Interviewer: The target is the S1 motif domain of small ribosomal subunit protein bS1 from Rhizobium meliloti: NAVVSAEVIGVNDGGIEVRLVNHEDVTAFIRRADLSRDRDEQRPERFSVGQTVDARVTNFSKKDRKIQLSIK

The starting design is an 80-residue minibinder: SNAAARERAIKRLAIKNVRKELREAGIDAEEEIEEIEAEVGGEGELEVEEESLSEHEMIALIAMENKVDKIIAARKAARQ

Modelled complex:
């Protein structure tokens, strides 16, 4: 449920890759479906590398050292 | 301050987690880990339990674990 600031570092057809602003060693992938509640806004191409977004942590996978994020 | 000590404790927990993973994988990195422990400091201070961390502290733990991995890889490469 924590909200974090993240910088977009990659955009592809399946979603966007981001790096946490305050934790440069943590990256995450945000899937298309998690880019907005509005399906018309679930397009990764509306984001640009270098853009900052606020995202909510939806899950921690401690064994894999991964964090799931959503912009919804 | 209490916050600084807790930050060091989280870093030491990260190092402990990485050490455990490498030992289970059969990878010897004790020299590098000892160096990183010395740089972080706080030996003998109170430890924190992973279960007691806030969500933001859990993010910091994961970030430090990733950082420790990178440092170990770089130092091993430099020693070849």
């Amino acid at each position: 449920n924590a909200v974090v600031s993240a910088e977009v570092i990659g955009v592809n057809d399946g979603g966007i890759e981001v790096r946490l602003v305050n934790h440069e060693d943590v990256t995450a992938f945000i899937r298309r479906a998690d880019l907005s509640r509005d399906r018309d806004e679930q397009r990764p191409e509306r984001f640009s590398v270098g853009q900052t977004v606020d995202a909510r942590v939806t899950n921690f996978s401690k064994k894999d050292r991964k964090i799931q994020l959503s912009i919804k | 301050s209490n916050a600084a000590a807790r930050e060091r404790a989280i870093k030491r927990l990260a190092i402990k987690n990485v050490r455990k993973e490498l030992r289970e994988a059969g990878i010897d990195a004790e020299e590098e880990i000892e160096e990183i422990e010395a740089e972080v400091g706080g030996e003998g201070e109170l430890e924190v339990e992973e279960e007691s961390l806030s969500e933001h502290e859990m993010i910091a733990l994961i970030a430090m674990e990733n950082k420790v991995d990178k440092i170990i890889a770089a130092r091993k490469a430099a020693r070849q």

Where do they meet?

Designer: Binder helix 3 covers the target's strand residues A2, F60 and R65 and its loop residues H23, D25 and K62. Helix 1 and a binder loop also reach the site. All structures and binding effects here are computed and would need experiments to confirm them.

Interviewer: Trial 1 is V18P+E21Q+M58P+K70N. What happens?

Designer: In helix 1, V18 grazes target R65 and E21 forms a salt bridge with it. In helix 3, M58 rests on target F60 and K62, and K70 pairs with target D25. Predicted binding is far weaker, with no reliable placement. The prolines probably disrupt both helices, though the lost charges may also matter.

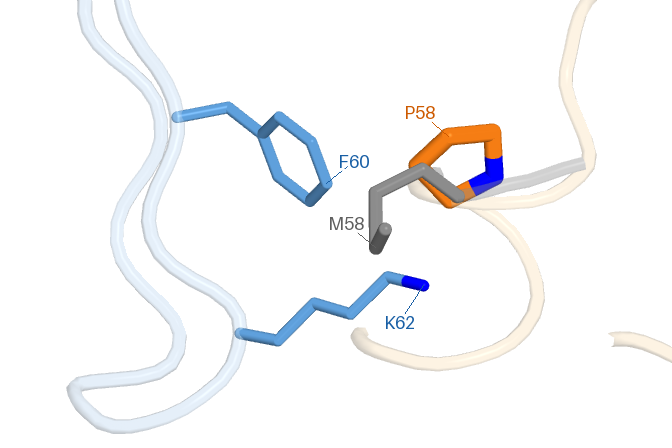
M58P beside target F60 and K62, with the old side chain gray, the new one orange and target residues blue. The close-ups each come from a single predicted structure, whose polar contacts are dashed; the discussion ignores those that don't recur across predictions.

Interviewer: Trial 2 returns to the start with K11R+E55T+E65Q+N66Y.

Designer: K11, in helix 1, has no steady partner. In helix 3, E55 hydrogen-bonds to the target's N1 and A2 backbone and touches its F60, E65 pairs with target K62 and R65, and N66 hydrogen-bonds to target D25's backbone. This variant is predicted to bind better and becomes the current lead.

T55 sits against target A2, V57 and F60, Q65 against R65, and Y66 against D25 and R65. Binder I59 trades target F60 for L20, and binder K70 loses its salt bridge. Added packing may outweigh the lost polar bonds, but no single change can be credited.

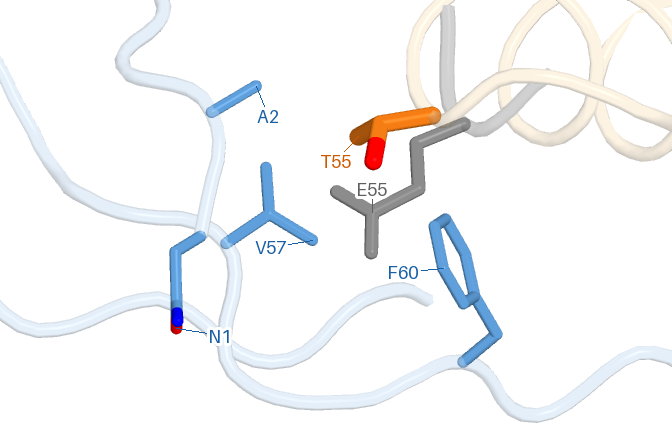
E55T with target N1, A2, V57 and F60.

Interviewer: What about trial 3, V18A+I62V+Y66F?

Designer: V18 brushes target R65, I62 in helix 3 lies against target F60, K62 and R65, and Y66 meets target D25 and R65. The result is a much poorer predicted binder. V62 now meets target R65 and I67, and F66 meets V26 and R65. The shorter valine may cover F60 too poorly, or the tyrosine hydroxyl may be missed.

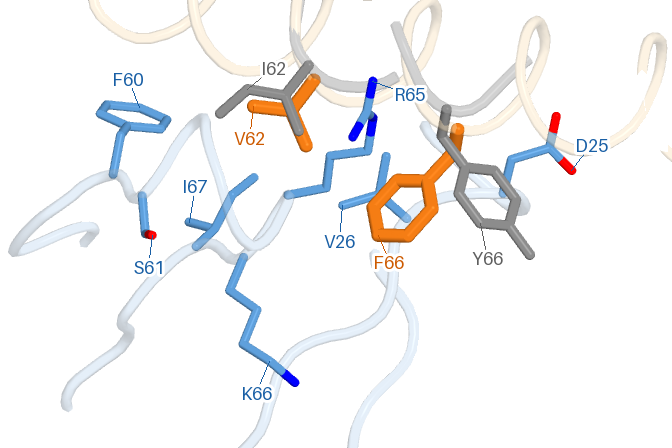
I62V and Y66F near target D25, V26, F60, R65 and I67.

Interviewer: Trial 4 is N17E+I59Q+L61V+D69Y.

Designer: N17 in helix 1 and L61 in helix 3 skim target K62. I59 contacts target L20 and H23, and D69 pairs with target R65. Predicted binding is much weaker. The binder sits differently, with Y69 on target D13 and G14, and Q59 grazing the region around target I67. Losing a nonpolar contact and a salt bridge may unseat it.

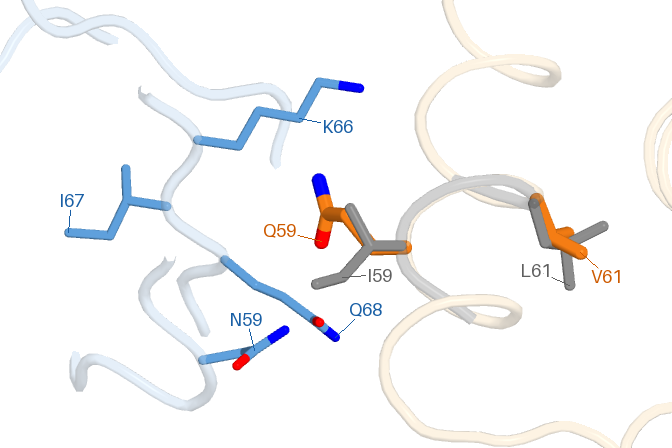
I59Q and L61V near target N59, K66, I67 and Q68, with the old binder laid onto the new pose.

Interviewer: And trial 5, E21M+H56F+Y66D?

Designer: E21 pairs with target R65, H56 in helix 3 brushes target A2, V3 and V4, and Y66 covers target D25 and R65. This one is predicted to bind far worse. F56 settles on target V4, but M21 and D66 make only glancing contacts. Methionine cannot keep the salt bridge, and aspartate may repel target D25.

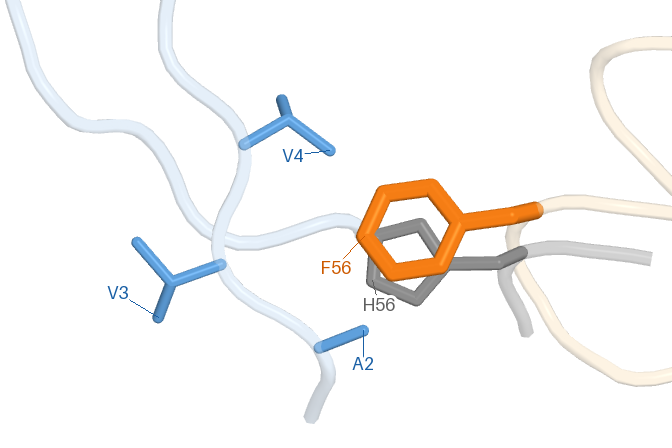
H56F beside target A2, V3 and V4.

Interviewer: Trial 6 brings H56W+I62E+Y66E.

Designer: H56 skims the target's N-terminal strand, I62 covers target F60, K62 and R65, and Y66 lies by target D25 and R65. Predicted binding is far weaker, and no dependable complex emerges. Burying a carboxylate against a phenyl ring is probably costly, as is placing another beside an acidic loop.

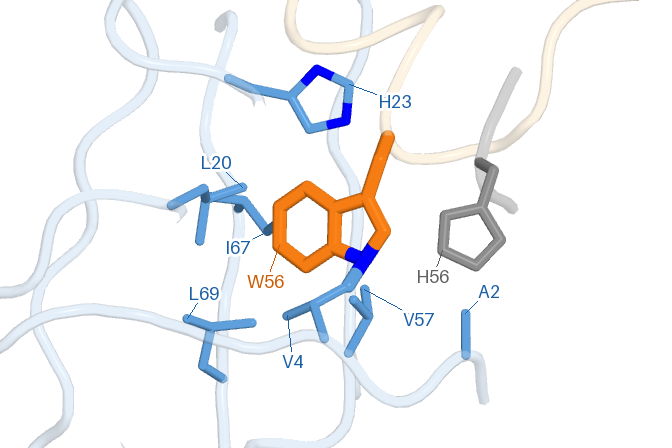
H56W among target A2, V4, L20, H23 and V57.

Interviewer: How does trial 7, I62E+A63V+Q65E, fare?

Designer: I62 has those same partners, A63 lightly meets target H23 and V26, and Q65 rests on target R65. The variant is a far poorer predicted binder, with an uncertain placement. It shares I62E with the previous trial, which casts suspicion on that charge without isolating it.

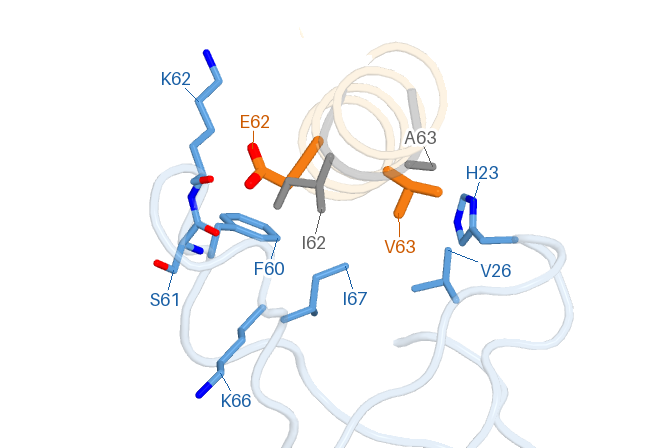
I62E and A63V near target H23, V26, F60 and K62.

Interviewer: Trial 8 is T55M+A60P+A63E+Y66F.

Designer: All lie in helix 3. T55 contacts target A2, V57 and F60, both alanines graze target H23, and Y66 meets target D25 and R65. It is predicted to bind much worse and finds no convincing position. Proline may break the helix, and glutamate may sit badly near target E24 and D25.

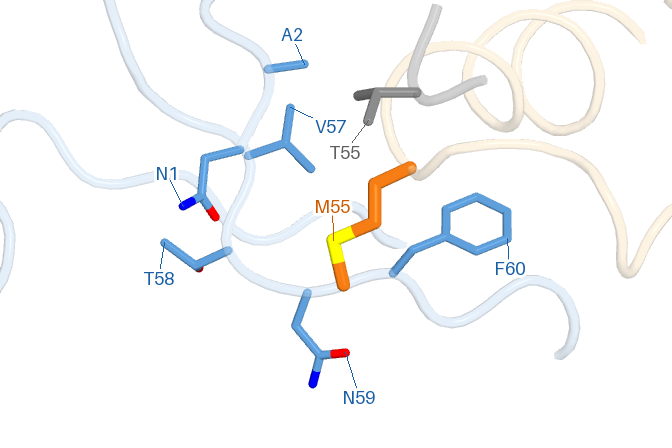
T55M with target N1, A2, V57 and F60.

Interviewer: What about trial 9, I59T+A60V+Y66W?

Designer: I59 touches target L20 and H23, A60 brushes that histidine, and Y66 lies on target D25 and R65. Predicted binding is far stronger, making this the current lead.

T59 keeps target H23, V60 still only grazes it, and W66 spans target D25, V26 and R65. Elsewhere in the binder, R11 gains a salt bridge to target E24, I62 reaches target I67, and A63 settles on target V26. The broad indole may seat the helix more snugly, although the three changes are not separated.

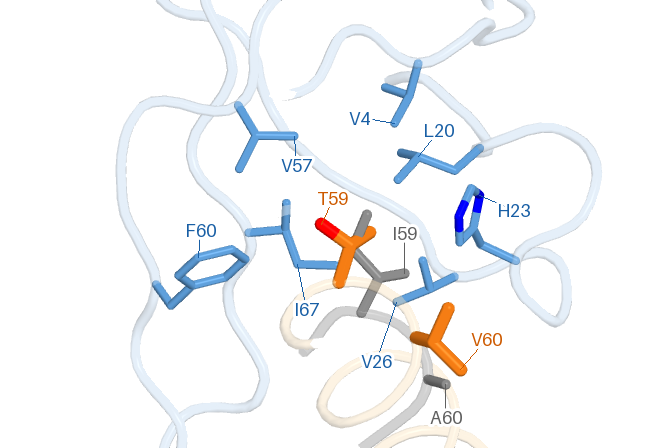
I59T and A60V near target L20, H23, V26 and F60.

Interviewer: Trial 10 applies R11S+E50K+M58A+A63M to that design.

Designer: R11 pairs with target E24, and loop residue E50 with target K62. M58 covers target F60, and A63 fits against target H23 and V26. This is a much poorer predicted binder, lacking a trustworthy pose. Likely causes include lost salt bridges, less cover for F60 and crowding at binder position 63.

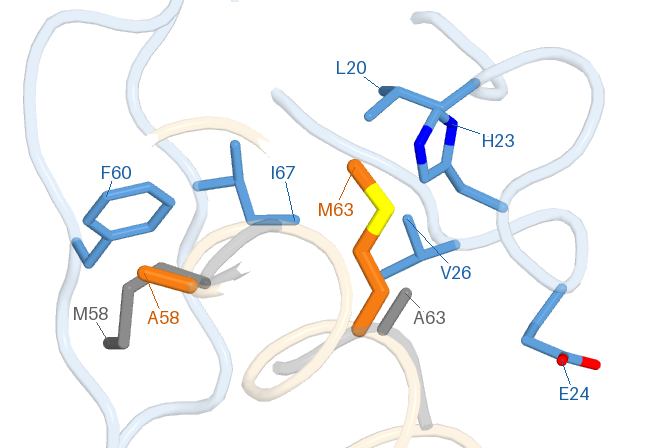
A63M and M58A near target H23, V26 and F60, with the variant laid onto the earlier design's pose.

Interviewer: And trial 11, R11L+E21A+A63T+W66M?

Designer: R11 and E21 pair with target E24 and R65 respectively, while A63 and W66 line the target's H23 to V26 loop. Predicted binding is much weaker, and the arrangement is unresolved. Removing both helix 1 salt bridges and the indole probably leaves too little support.

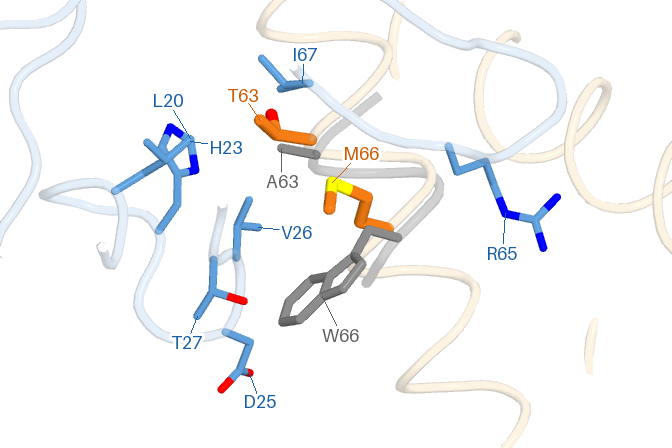
W66M and A63T beside target H23, D25, V26 and R65.

Interviewer: Trial 12 is M64Y+K67R+D69L.

Designer: In helix 3, M64 brushes target E24, K67 rests on it, and D69 pairs with target R65. The design is predicted to bind far worse. Y64 has no stable partner, R67 skims target D25, and L69 touches target R65 without balancing its charge. Binder R11 also loses target E24. These losses may outweigh a regained salt bridge between binder K70 and target D25.

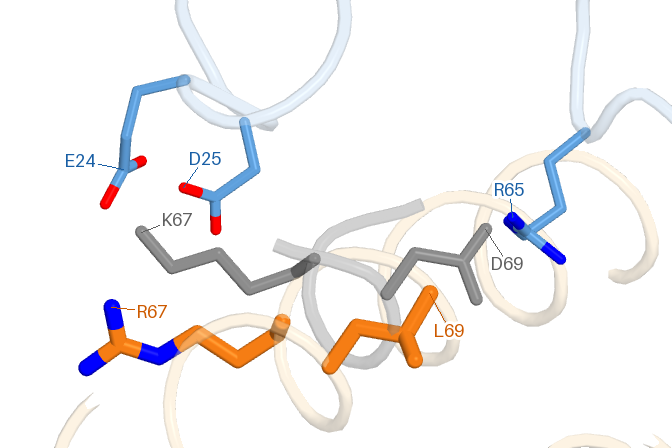
D69L and K67R with target E24, D25 and R65.

Interviewer: What does trial 13, V18Y+T59L+D69E, do?

Designer: V18 grazes target R65, D69 pairs with it, and T59 contacts target H23. It yields a far poorer predicted binder. Yet L59 adds target F60 and I67, E69 keeps the salt bridge, and Y18 remains peripheral. Binder I62 loses target K62 and I67, and binder R11 loses E24, so extra bulk may shift the fit. The contacts don't fully explain so large a drop.

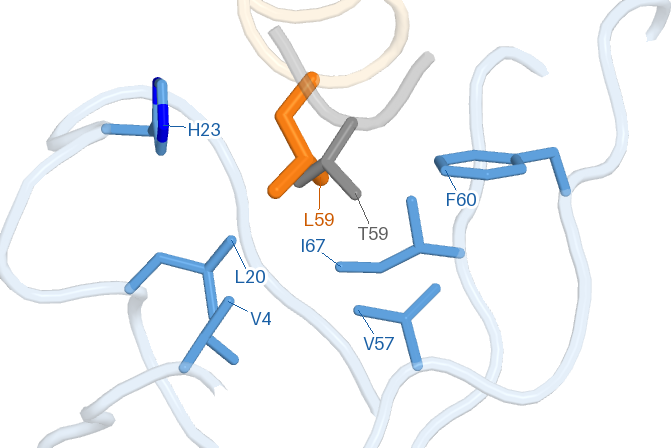
T59L among target L20, H23, F60 and I67.

Interviewer: Trial 14 brings I62V+M64A+K67A.

Designer: I62 contacts target F60, K62, R65 and I67, while K67 and, faintly, M64 touch target E24. Predicted binding is far weaker, with no credible docking. Trimming all three probably removes too much contact surface.

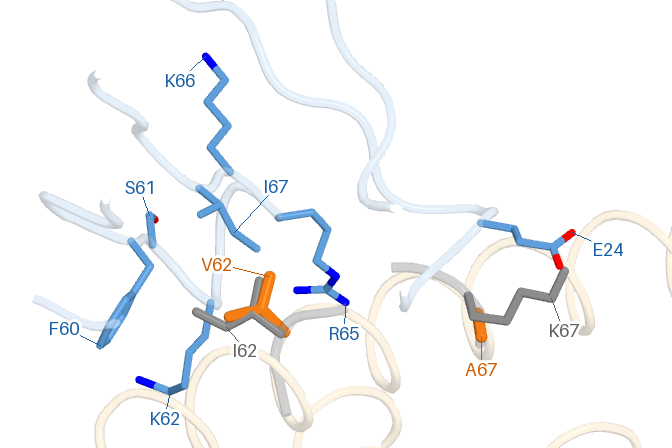
I62V and K67A near target E24, F60, K62, R65 and I67.

Interviewer: How about trial 15, E50Q+T59M+K67E?

Designer: E50 pairs with target K62, T59 meets target H23, and K67 lies along target E24. The variant is predicted to bind much worse, and its position is unclear. E67 may repel the target's acidic loop, while Q50 gives up a charge pair and M59 adds bulk.

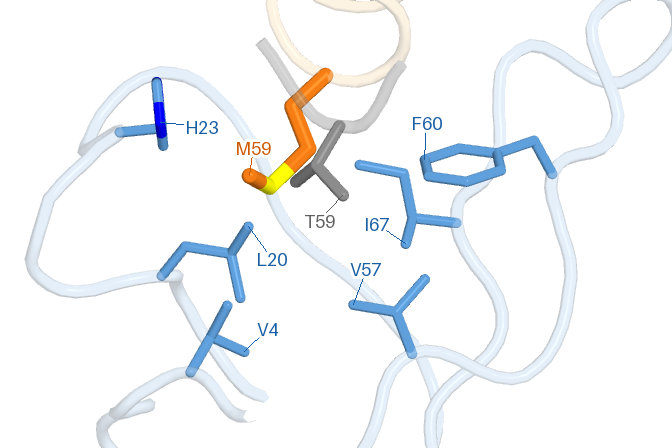
T59M among target L20, H23, F60 and I67.

Interviewer: Trial 16 is E21S+T55S+V60I+A63G.

Designer: E21 pairs with target R65, and T55 touches target A2, V57 and F60. V60 skims target H23, and A63 contacts target H23 and V26. Predicted binding is much weaker, without a reliable pose. The serines probably sacrifice a salt bridge and some packing, and glycine may loosen the helix.

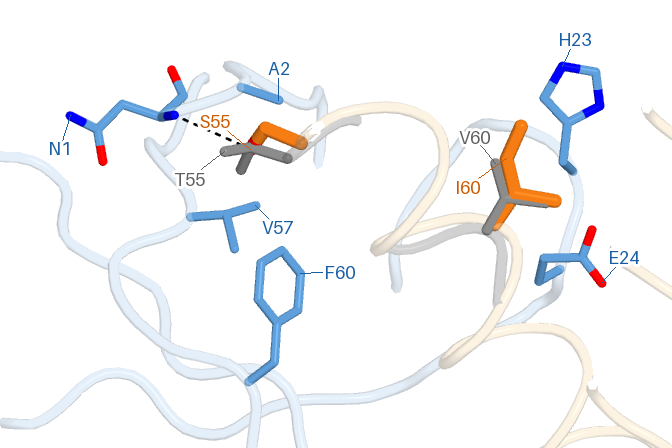
T55S and V60I near target A2, H23, V57 and F60.

Interviewer: Which design is best overall?

Designer: The one from trial 9, a far better predicted binder than the start, with a confidently modelled interface. It carries K11R+E55T+I59T+A60V+E65Q+N66W: SNAAARERAIRRLAIKNVRKELREAGIDAEEEIEEIEAEVGGEGELEVEEESLSTHEMTVLIAMQWKVDKIIAARKAARQ

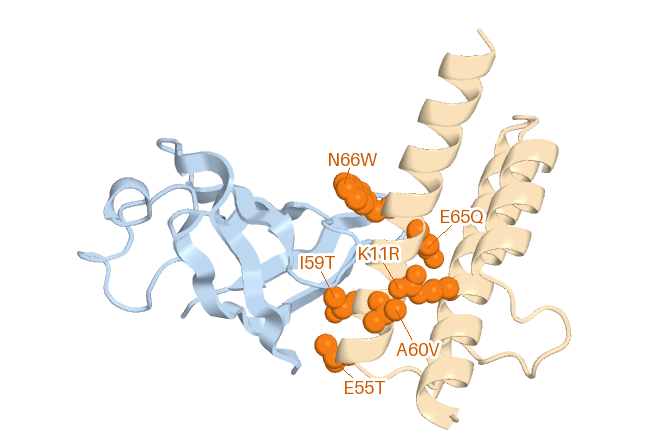
The whole final complex, with the target pale blue, the binder pale orange and side chains that differ from the start as orange spheres.

Interviewer: So what does this target want from a binder?

Designer: The predictions favor an unbroken helix 3 with closely matched side-chain sizes. The binder's nonpolar M58 and I62 cover target F60, with I62 also reaching target I67, and a large aromatic, W66, spans target D25, V26 and R65. Compact residues suit the rest of that face: T55 by target A2 and V57, and T59 and A63 by target H23.

Around this core, they favor complementary charges: binder E21 and D69 for target R65, binder E50 for target K62, and binder R11 and K67 for target E24. Neutral glutamine suffices at binder position 65.

Because the changes come in groups, the cautions are inferences. The predictions point away from helical prolines, glutamate or valine at binder position 62, acids at 66 or 67, longer side chains at 59, replacements for A63, and removal of the surrounding salt bridges.